User: The target is the TrkA-N domain-containing protein from Candidatus Magnetobacterium bavaricum, and the binder is a 71-residue minibinder.

Target sequence: MLRDKDKNLRIEDVKVPDDITPRTVGSLHLKRYPTCMLLAIKTAQERWIYNPPEHQMINPDDTLIIMTTPGERIELRKIFHLIEPS

Starting binder, the first reference: MSKKEKLEKLREEAKGTGNMFVMAIILLAIQREDKEMVEKLAKPNYESIPSEKEREEFIKYAKKVLEILNQ

In silico complex, binder last:
């Protein structure tokens, strides 16, 4: 069944909600999603951060560029409000 | 053959590697066609790629992707 998962991988722009408290990339715990990879952050000021490290801050209105599947994309939209703060 | 068709063929070939970094750069090119973003993601120090084999594969595929995008 693994052969079909690669067909469903897509690059998605995930907007960070404007009502969150700034948090780190690591706090999203993206590694628990096996086909999810954060590629870049576009800040609200139109600045690009490529291959961001786990300590990189994510701010309201940032956009995350993520490789993921449709099912995981749905979960990613919820992740900002399922916060596990460090 | 169009850029997208060439990139889709690369995507199918890359599945055999099992290399998610390669898949990311190919899919990025297919969907965004933004050469600068591909270059920026291809150039950063990918010390996070733990296998030297995977890193070498990534460099090879990133070159192919950029060649296609430069057509």
């Amino acid at each position: 069944m693994l052969r079909d998962k690669d067909k469903n991988l897509r690059i998605e722009d995930v907007k960070v909600p404007d009502d969150i408290t700034p948090r780190t990339v690591g706090s999203l715990h993206l590694k628990r999603y096996p086909t999810c990879m954060l590629l870049a952050i576009k800040t609200a000021q139109e600045r690009w951060i490529y291959n961001p490290p786990e300590h990189q801050m994510i701010n309201p209105d940032d956009t995350l560029i993520i490789m993921t599947t449709p099912g995981e994309r749905i979960e990613l939209r919820k992740i900002f409000h399922l916060i596990e703060p460090s | 053959m169009s850029k997208k068709e060439k990139l889709e063929k690369l995507r199918e070939e890359a599945k055999g590697t099992g290399n998610m970094f390669v898949m990311a750069i190919i899919l990025l090119a297919i969907q965004r066609e933004d050469k600068e973003m591909v270059e920026k993601l291809a150039k950063p120090n990918y010390e996070s790629i733990p296998s030297e084999k995977e890193r070498e594969e990534f460099i090879k595929y990133a070159k192919k992707v950029l060649e296609i995008l430069n057509q």

Both the structures and the outcomes discussed here are computed by a prediction model, not measured, and real binding may differ. The first variant carries L27→Y. What does that do?

Expert: L27 is on the binder's second helix, packed against the target's L9, I11 and M67. The variant scores below the reference, which stays as it is. Y27 keeps only L9, and the neighbouring Q31 loses its packing on the target's R10. A likely reason is that tyrosine, bulkier than leucine and carrying a polar hydroxyl, suits this greasy spot less well.

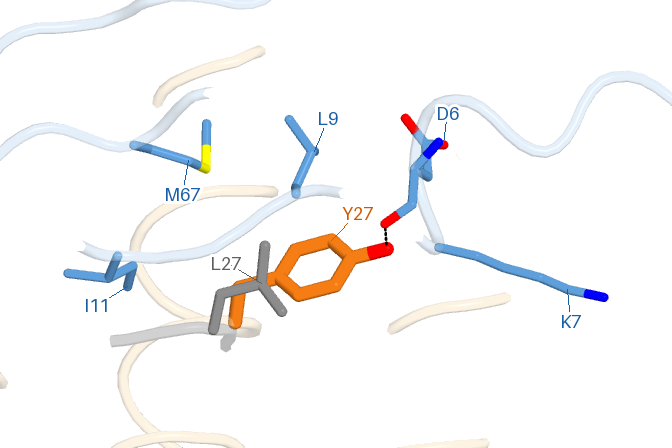
L27→Y in close-up, with the old side chain in gray, the new one in orange and target residues, including L9, I11 and M67, in blue. Throughout, dashed lines are the polar contacts of just the one model drawn; the discussion ignores those that don't recur across predictions.

User: Next, L28→D + L41→F. What were those leucines doing?

Expert: L28, on helix 2, only grazes the target's I11. L41, on helix 3, packs on the target's L39 and Y50. The pair is predicted to be strongly deleterious, so the reference is unchanged. The model no longer settles on a placement for the binder, which leaves no new contacts to read. A charged aspartate beside hydrophobic I11 is a plausible culprit, but the two mutations are not separated.

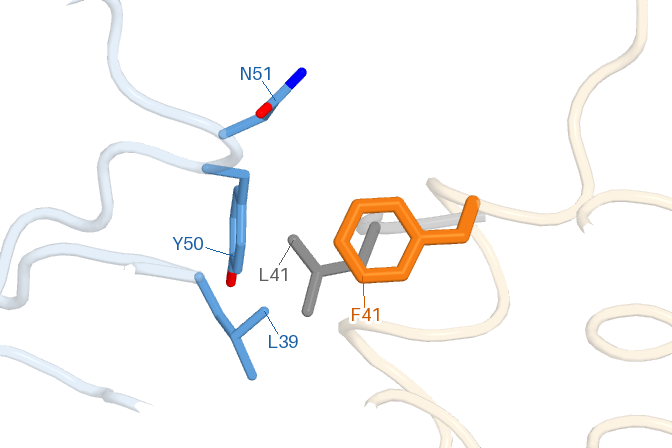
L41→F in close-up, with the variant laid onto the earlier design's pose near the target's L39, Y50 and N51.

User: And A24→L + R32→K, both on helix 2?

Expert: A24 is a small residue against the target's L39 and M67, while R32 forms a salt bridge with the target's D13. This variant is a far poorer predicted binder, and the reference stands. Again the binder has no reliable modelled position. Lysine keeps the positive charge at 32, so the extra bulk at 24 may be the larger problem, though the pair can't prove it.

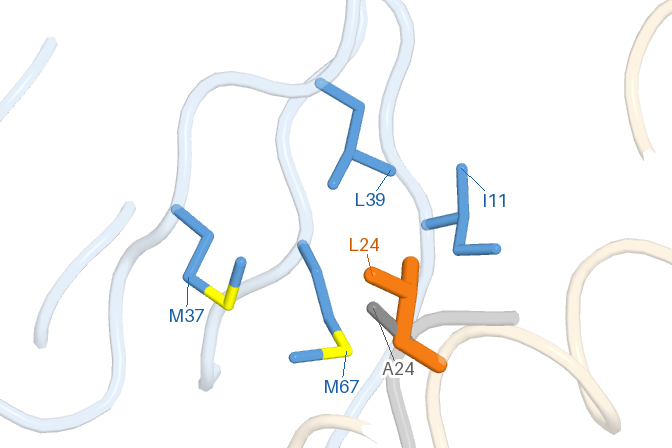
A24→L in close-up, with the target's I11, M37, L39 and M67.

User: Take Q31→H on its own.

Expert: Q31 packs on the target's R10 and I11, and its side chain hydrogen-bonds to the backbone of I11. With histidine, the modelled interaction gets weaker, and the reference is kept. H31 holds no lasting contact with the target. The loss of both the packing and the hydrogen bond probably accounts for the drop.

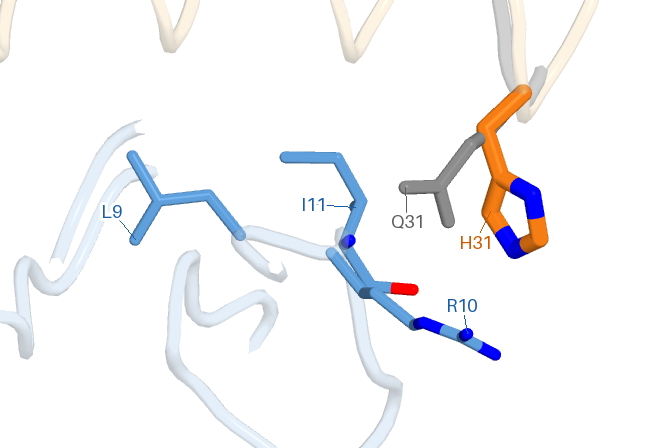
Q31→H in close-up, beside the target's L9, R10 and I11.

User: What about a different residue there, in F21→Y + Q31→R?

Expert: F21 packs on the target's M37, and Q31 has the contacts just described. The double mutant scores below the reference, which is not replaced. Y21 still packs on M37, whereas R31 keeps I11 but loses R10 and the hydrogen bond. Arginine's positive charge may sit poorly near the target's own R10, although a cost from Y21 can't be excluded.

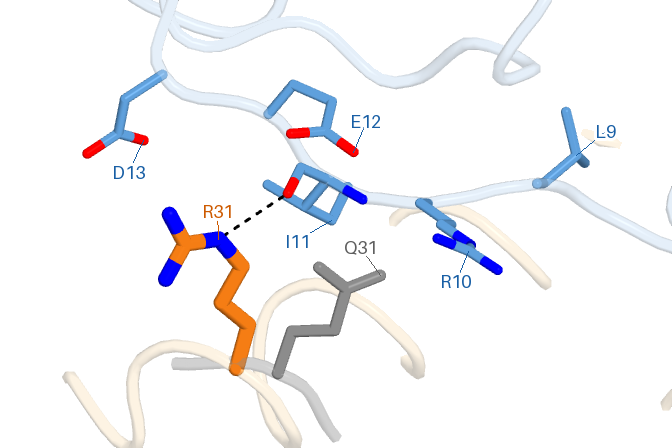
Q31→R in close-up, with the target's L9, R10, I11, E12 and D13.

User: Now K15→I + P44→S, on helices 1 and 3.

Expert: K15 packs on the target's D6, and P44 has no steady contact with the target. Together the mutations are predicted to be beneficial, and both are carried into the new reference. I15 packs on the target's R3 as well as D6, and the backbone of S44 now hydrogen-bonds to the target's N51. Serine's backbone can hydrogen-bond in ways proline's cannot, which may help, but the gain belongs to the pair.

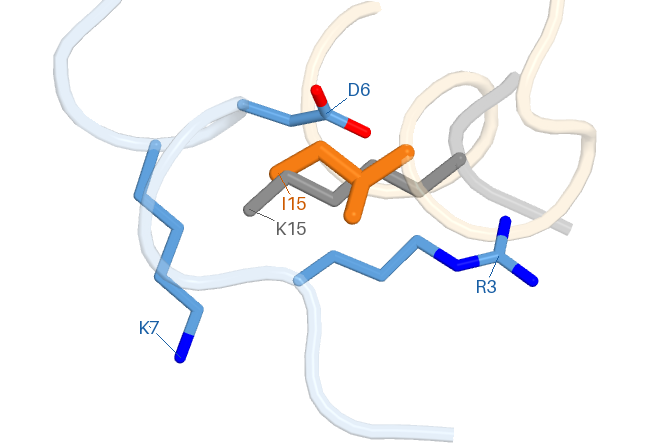
K15→I in close-up, with the target's R3, D6 and K7.

User: With that reference, how does I15→L + L28→H fare?

Expert: I15 touches the target's R3 and D6, and L28 now packs on the target's I11 and L39. The variant falls far below the reference, so neither mutation is kept. The predicted placement is lost, and with it any readable contacts. Leucine closely resembles isoleucine, so polar histidine among hydrophobic neighbours is the likelier fault, though this remains untested on its own.

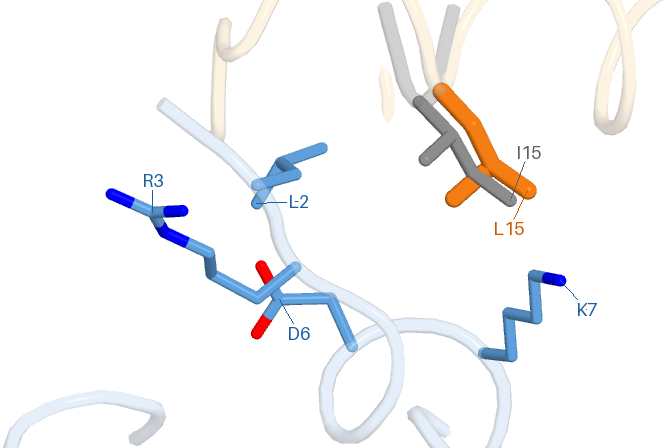
I15→L in close-up, with the target's L2, R3, D6 and K7.

User: Then L28→Y + R32→H?

Expert: Here L28 packs on the target's I11 and L39, and R32 still pairs with D13. The result is a much poorer predicted binder, and the reference doesn't move. Once more the model finds no dependable pose. Histidine is a weaker partner for an acid than arginine, since it is often uncharged, but tyrosine at 28 could equally be to blame.

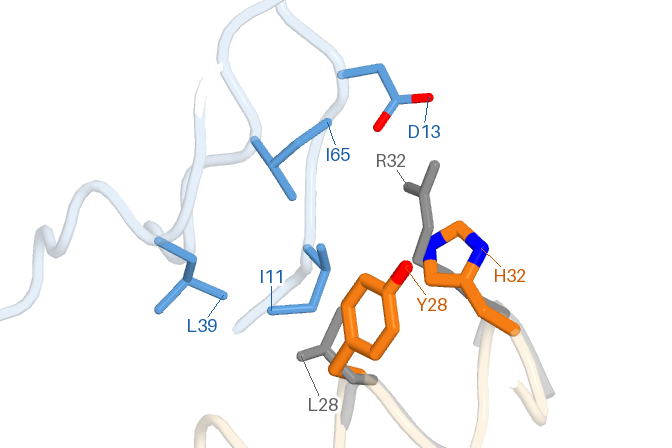
L28→Y and R32→H in close-up, with the target's I11, D13, L39 and I65.

User: Consider M23→A + R32→E.

Expert: M23 packs on the target's M67 in this reference, and R32 has its salt bridge to D13. The pair is predicted to be highly deleterious, and it is dropped. A23 still reaches M67, but E32 has no steady contact with the target. Elsewhere, the binder's R11 gains a hydrogen bond to the backbone of the target's D6, and L27 packs on R10, yet neither rescues the variant. Swapping a positive charge for a negative one opposite D13 probably causes repulsion.

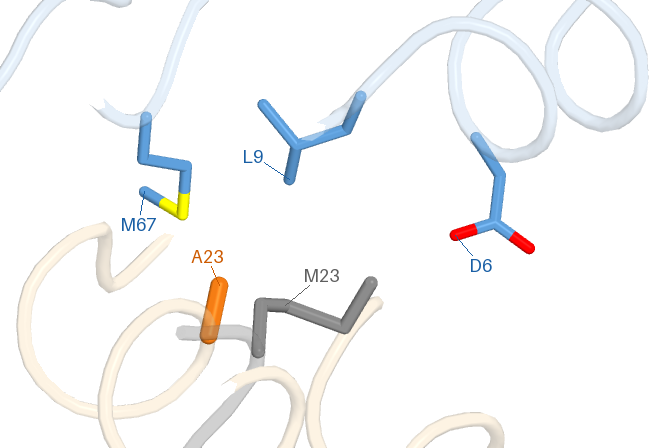
M23→A in close-up, with the target's D6, L9 and M67.

User: And L28→F as a single mutation?

Expert: L28 is the residue resting on the target's I11 and L39. Phenylalanine alone makes the modelled interaction much weaker, so L28 remains in the reference. F28 packs on I11 but no longer on L39. Its larger ring may not fit this setting, though one lost contact hardly explains so large a fall.

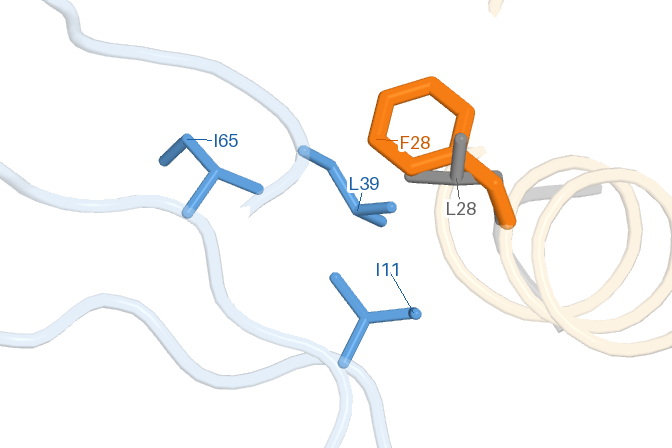
L28→F in close-up, with the target's I11, L39 and I65.

User: Back at position 31, what does Q31→K do?

Expert: Q31 packs on the target's R10 and I11 and hydrogen-bonds to the I11 backbone. Lysine there scores below the reference, which keeps its glutamine. K31 retains the hydrogen bond and the packing on I11 but not on R10, while the binder's M37 gains packing on the target's Y50. The contacts alone explain little. As with arginine, a second positive charge close to R10 may be unwelcome.

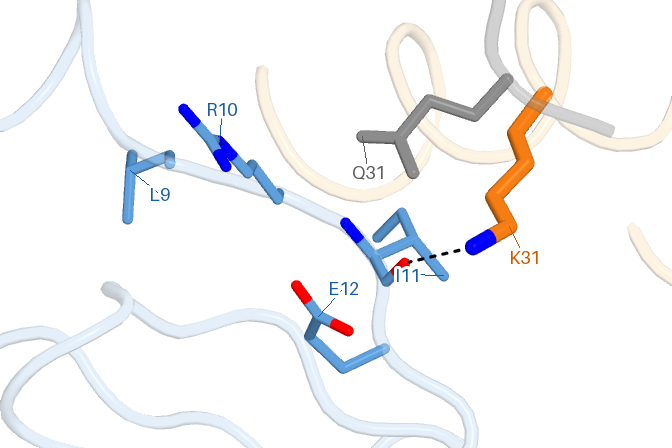
Q31→K in close-up, with the target's L9, R10, I11 and E12.

User: Next is N45→M, on helix 3.

Expert: N45 barely reaches the target's N51. The variant is a better predicted binder, and M45 joins the reference. M45 now packs on N51, and the binder's M37 packs on the target's Y50. In exchange, I15 loses D6 and Q31 loses R10. Methionine's longer, flexible side chain probably offers more surface at this edge than asparagine's.

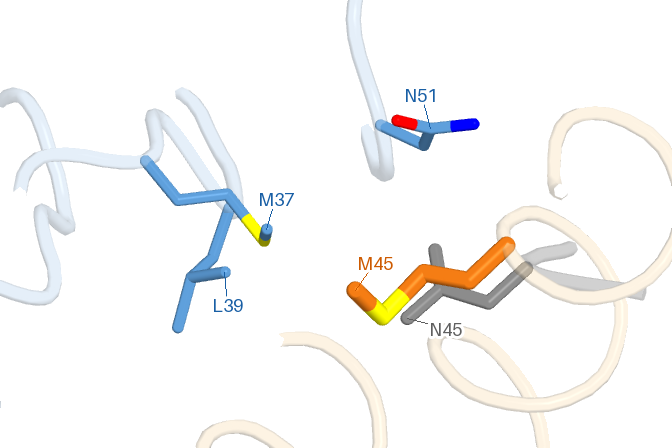
N45→M in close-up, with the target's M37, L39 and N51.

User: On that reference, what about L28→F + R32→F?

Expert: L28 now packs only on the target's I11, and R32 holds the salt bridge with D13. This double mutant scores above the reference, and both phenylalanines are carried forward. F28 packs on the target's L39, Y50 and I65, and F32 on W48 and I65. The side chain of S44 also gains a hydrogen bond to N51, while Q31 loses its bond to the I11 backbone. The salt bridge is gone, but two aromatic rings against a hydrophobic, partly aromatic surface may more than repay it. L28→F failed alone in an earlier reference that lacked M45, so its value seems to depend on its surroundings, perhaps on F32.

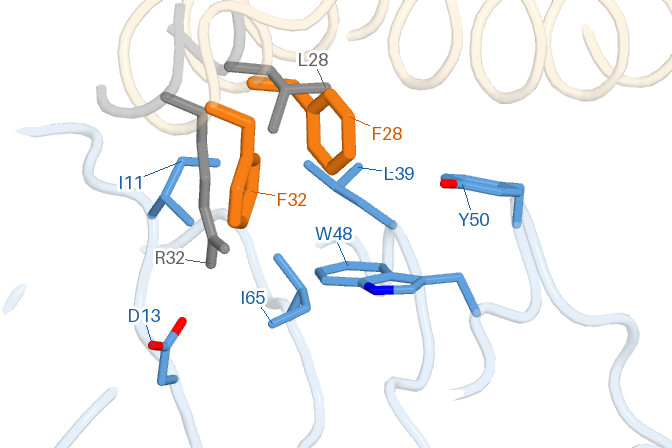
L28→F and R32→F in close-up, with the target's I11, D13, L39, W48, Y50 and I65.

User: How about M20→K + S44→A?

Expert: M20, on helix 2, packs on the target's T35 and M67. S44 packs on N51 and hydrogen-bonds to it through both backbone and side chain. The pair is predicted to be neutral, and the reference is retained. K20 hydrogen-bonds to the backbone of the target's P34 and packs on its M37. A44 keeps the backbone hydrogen bond and packs on Y50, but F28 loses Y50 and L41 loses N51. Gains and losses may simply offset each other.

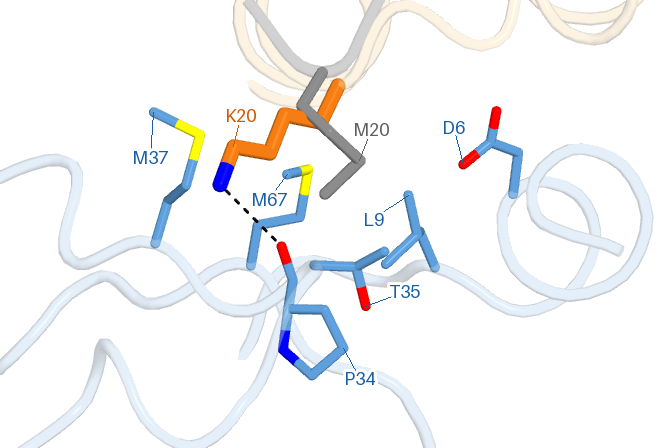
M20→K in close-up, with the target's D6, L9, P34, T35, M37 and M67.

User: And L27→M + L41→N?

Expert: L27 packs on the target's L9, I11 and M67, and L41 on its L39, Y50 and N51. The variant is a poorer predicted binder, so both leucines stay. M27 keeps all its contacts and adds R10. N41 hydrogen-bonds to the backbone of L39 and still packs on Y50, but loses N51. Nearby, A24 trades L39 for the target's M37, and F28 loses I65. Polar asparagine in place of a hydrophobic leucine is the likelier weakness, though the mutations come together.

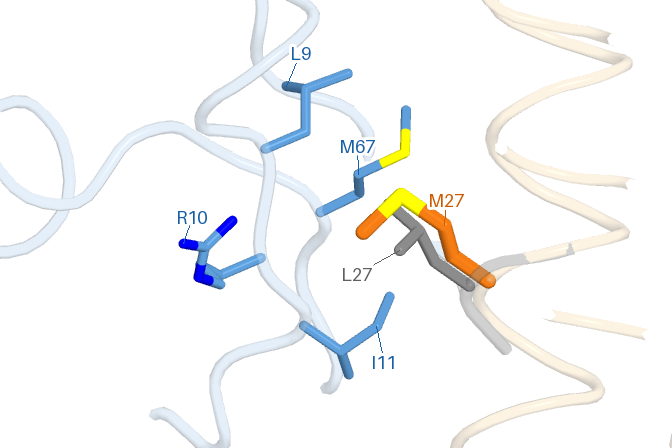
L27→M in close-up, with the target's L9, R10, I11 and M67.

User: Now M23→D alone.

Expert: M23 packs on the target's L9 here. Aspartate scores about level with it, and the reference keeps methionine. D23 packs on L9 and M67, and M20 gains the target's M37, while I15 loses K7. This position seems to tolerate a change from greasy to charged, perhaps because it contributes little either way.

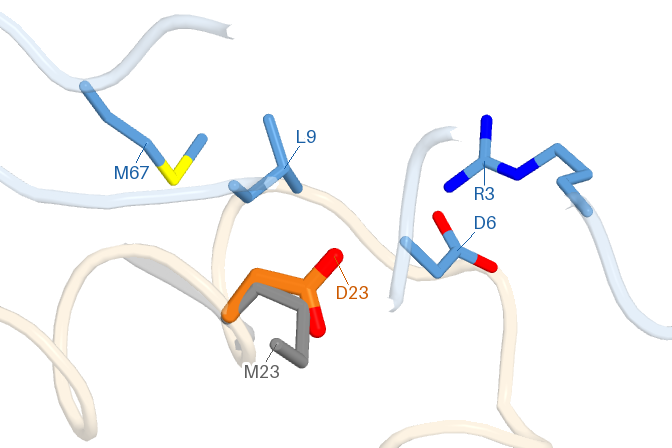
M23→D in close-up, with the target's R3, D6, L9 and M67.

User: What about M20→Q + A24→Y?

Expert: M20 packs on the target's T35 and M67, and A24 on its L39 and M67. The modelled interaction becomes far weaker, and neither mutation is adopted. Q20 only skims the target's L2. Y24 packs on M37, L39 and M67, but around it F21 loses M37, M23 loses L9, and F28 swaps I65 for I11. The bulky tyrosine may crowd its neighbours, though Q20 could share the blame.

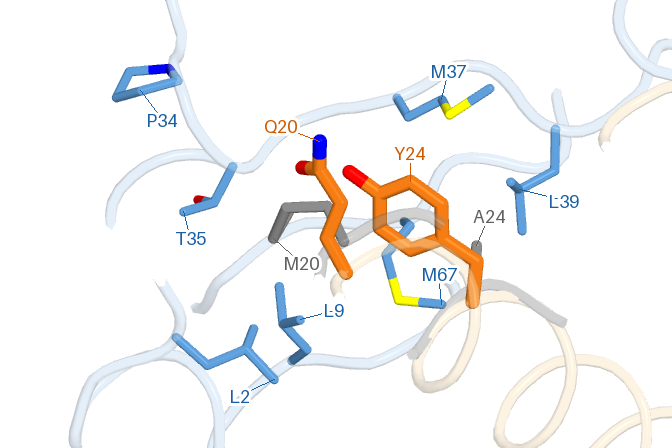
M20→Q and A24→Y in close-up, with the target's L2, L9, P34, T35, M37, L39 and M67.

User: Which design is the best overall, then?

Expert: It is the reference carrying K15→I, P44→S, N45→M, L28→F and R32→F. It is a far better predicted binder than the starting design, and its modelled interface is confident.

Final binder: MSKKEKLEKLREEAIGTGNMFVMAIILFAIQFEDKEMVEKLAKSMYESIPSEKEREEFIKYAKKVLEILNQ

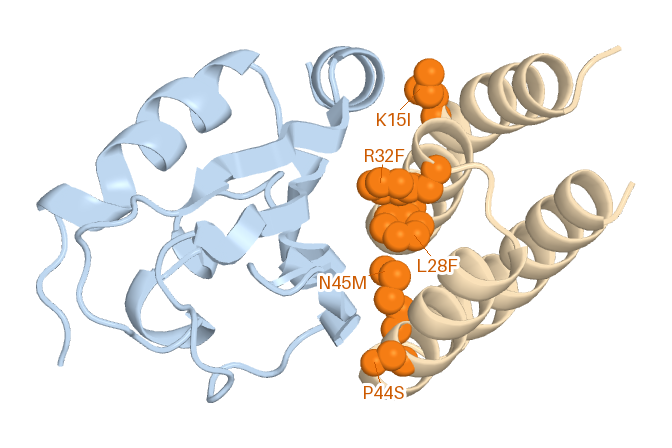
The whole final complex, with the target in pale blue, the binder in pale orange and the side chains that differ from the start as orange spheres.

User: What does this target want from a binder?

Expert: The predictions favor a mostly hydrophobic face on helix 2. Leucine at 27 suits L9, I11 and M67; tyrosine there did worse. Position 24 seems to need a small residue such as alanine, since both variants with a larger one fell far, though each had a second mutation. F21 covers the target's M37.

Phenylalanines at 28 and 32 are favored together, over L39, W48, Y50 and I65. L28→F alone did badly in an earlier reference, and R32→F was never isolated. With arginine at 32, the salt bridge to D13 looked useful, and glutamate there is best avoided. Glutamine is favored at 31: histidine, lysine and arginine all scored lower, the last alongside F21→Y.

On helix 3, leucine at 41 serves L39, Y50 and N51, though its replacements were tested only in pairs. Methionine at 45 adds packing on N51, and a residue other than proline at 44 allows a backbone hydrogen bond to N51. The binder's M37 and K40 also pack on Y50, but neither was varied. Isoleucine at 15 came in with a beneficial pair, so its own share is unknown.

Positions 20 and 23 look more forgiving: M23→D was neutral, as was M20→K with S44→A. Above all, the predictions warn against bulk at 24 and against polar or charged residues at 28, with the caution that those tests were all paired.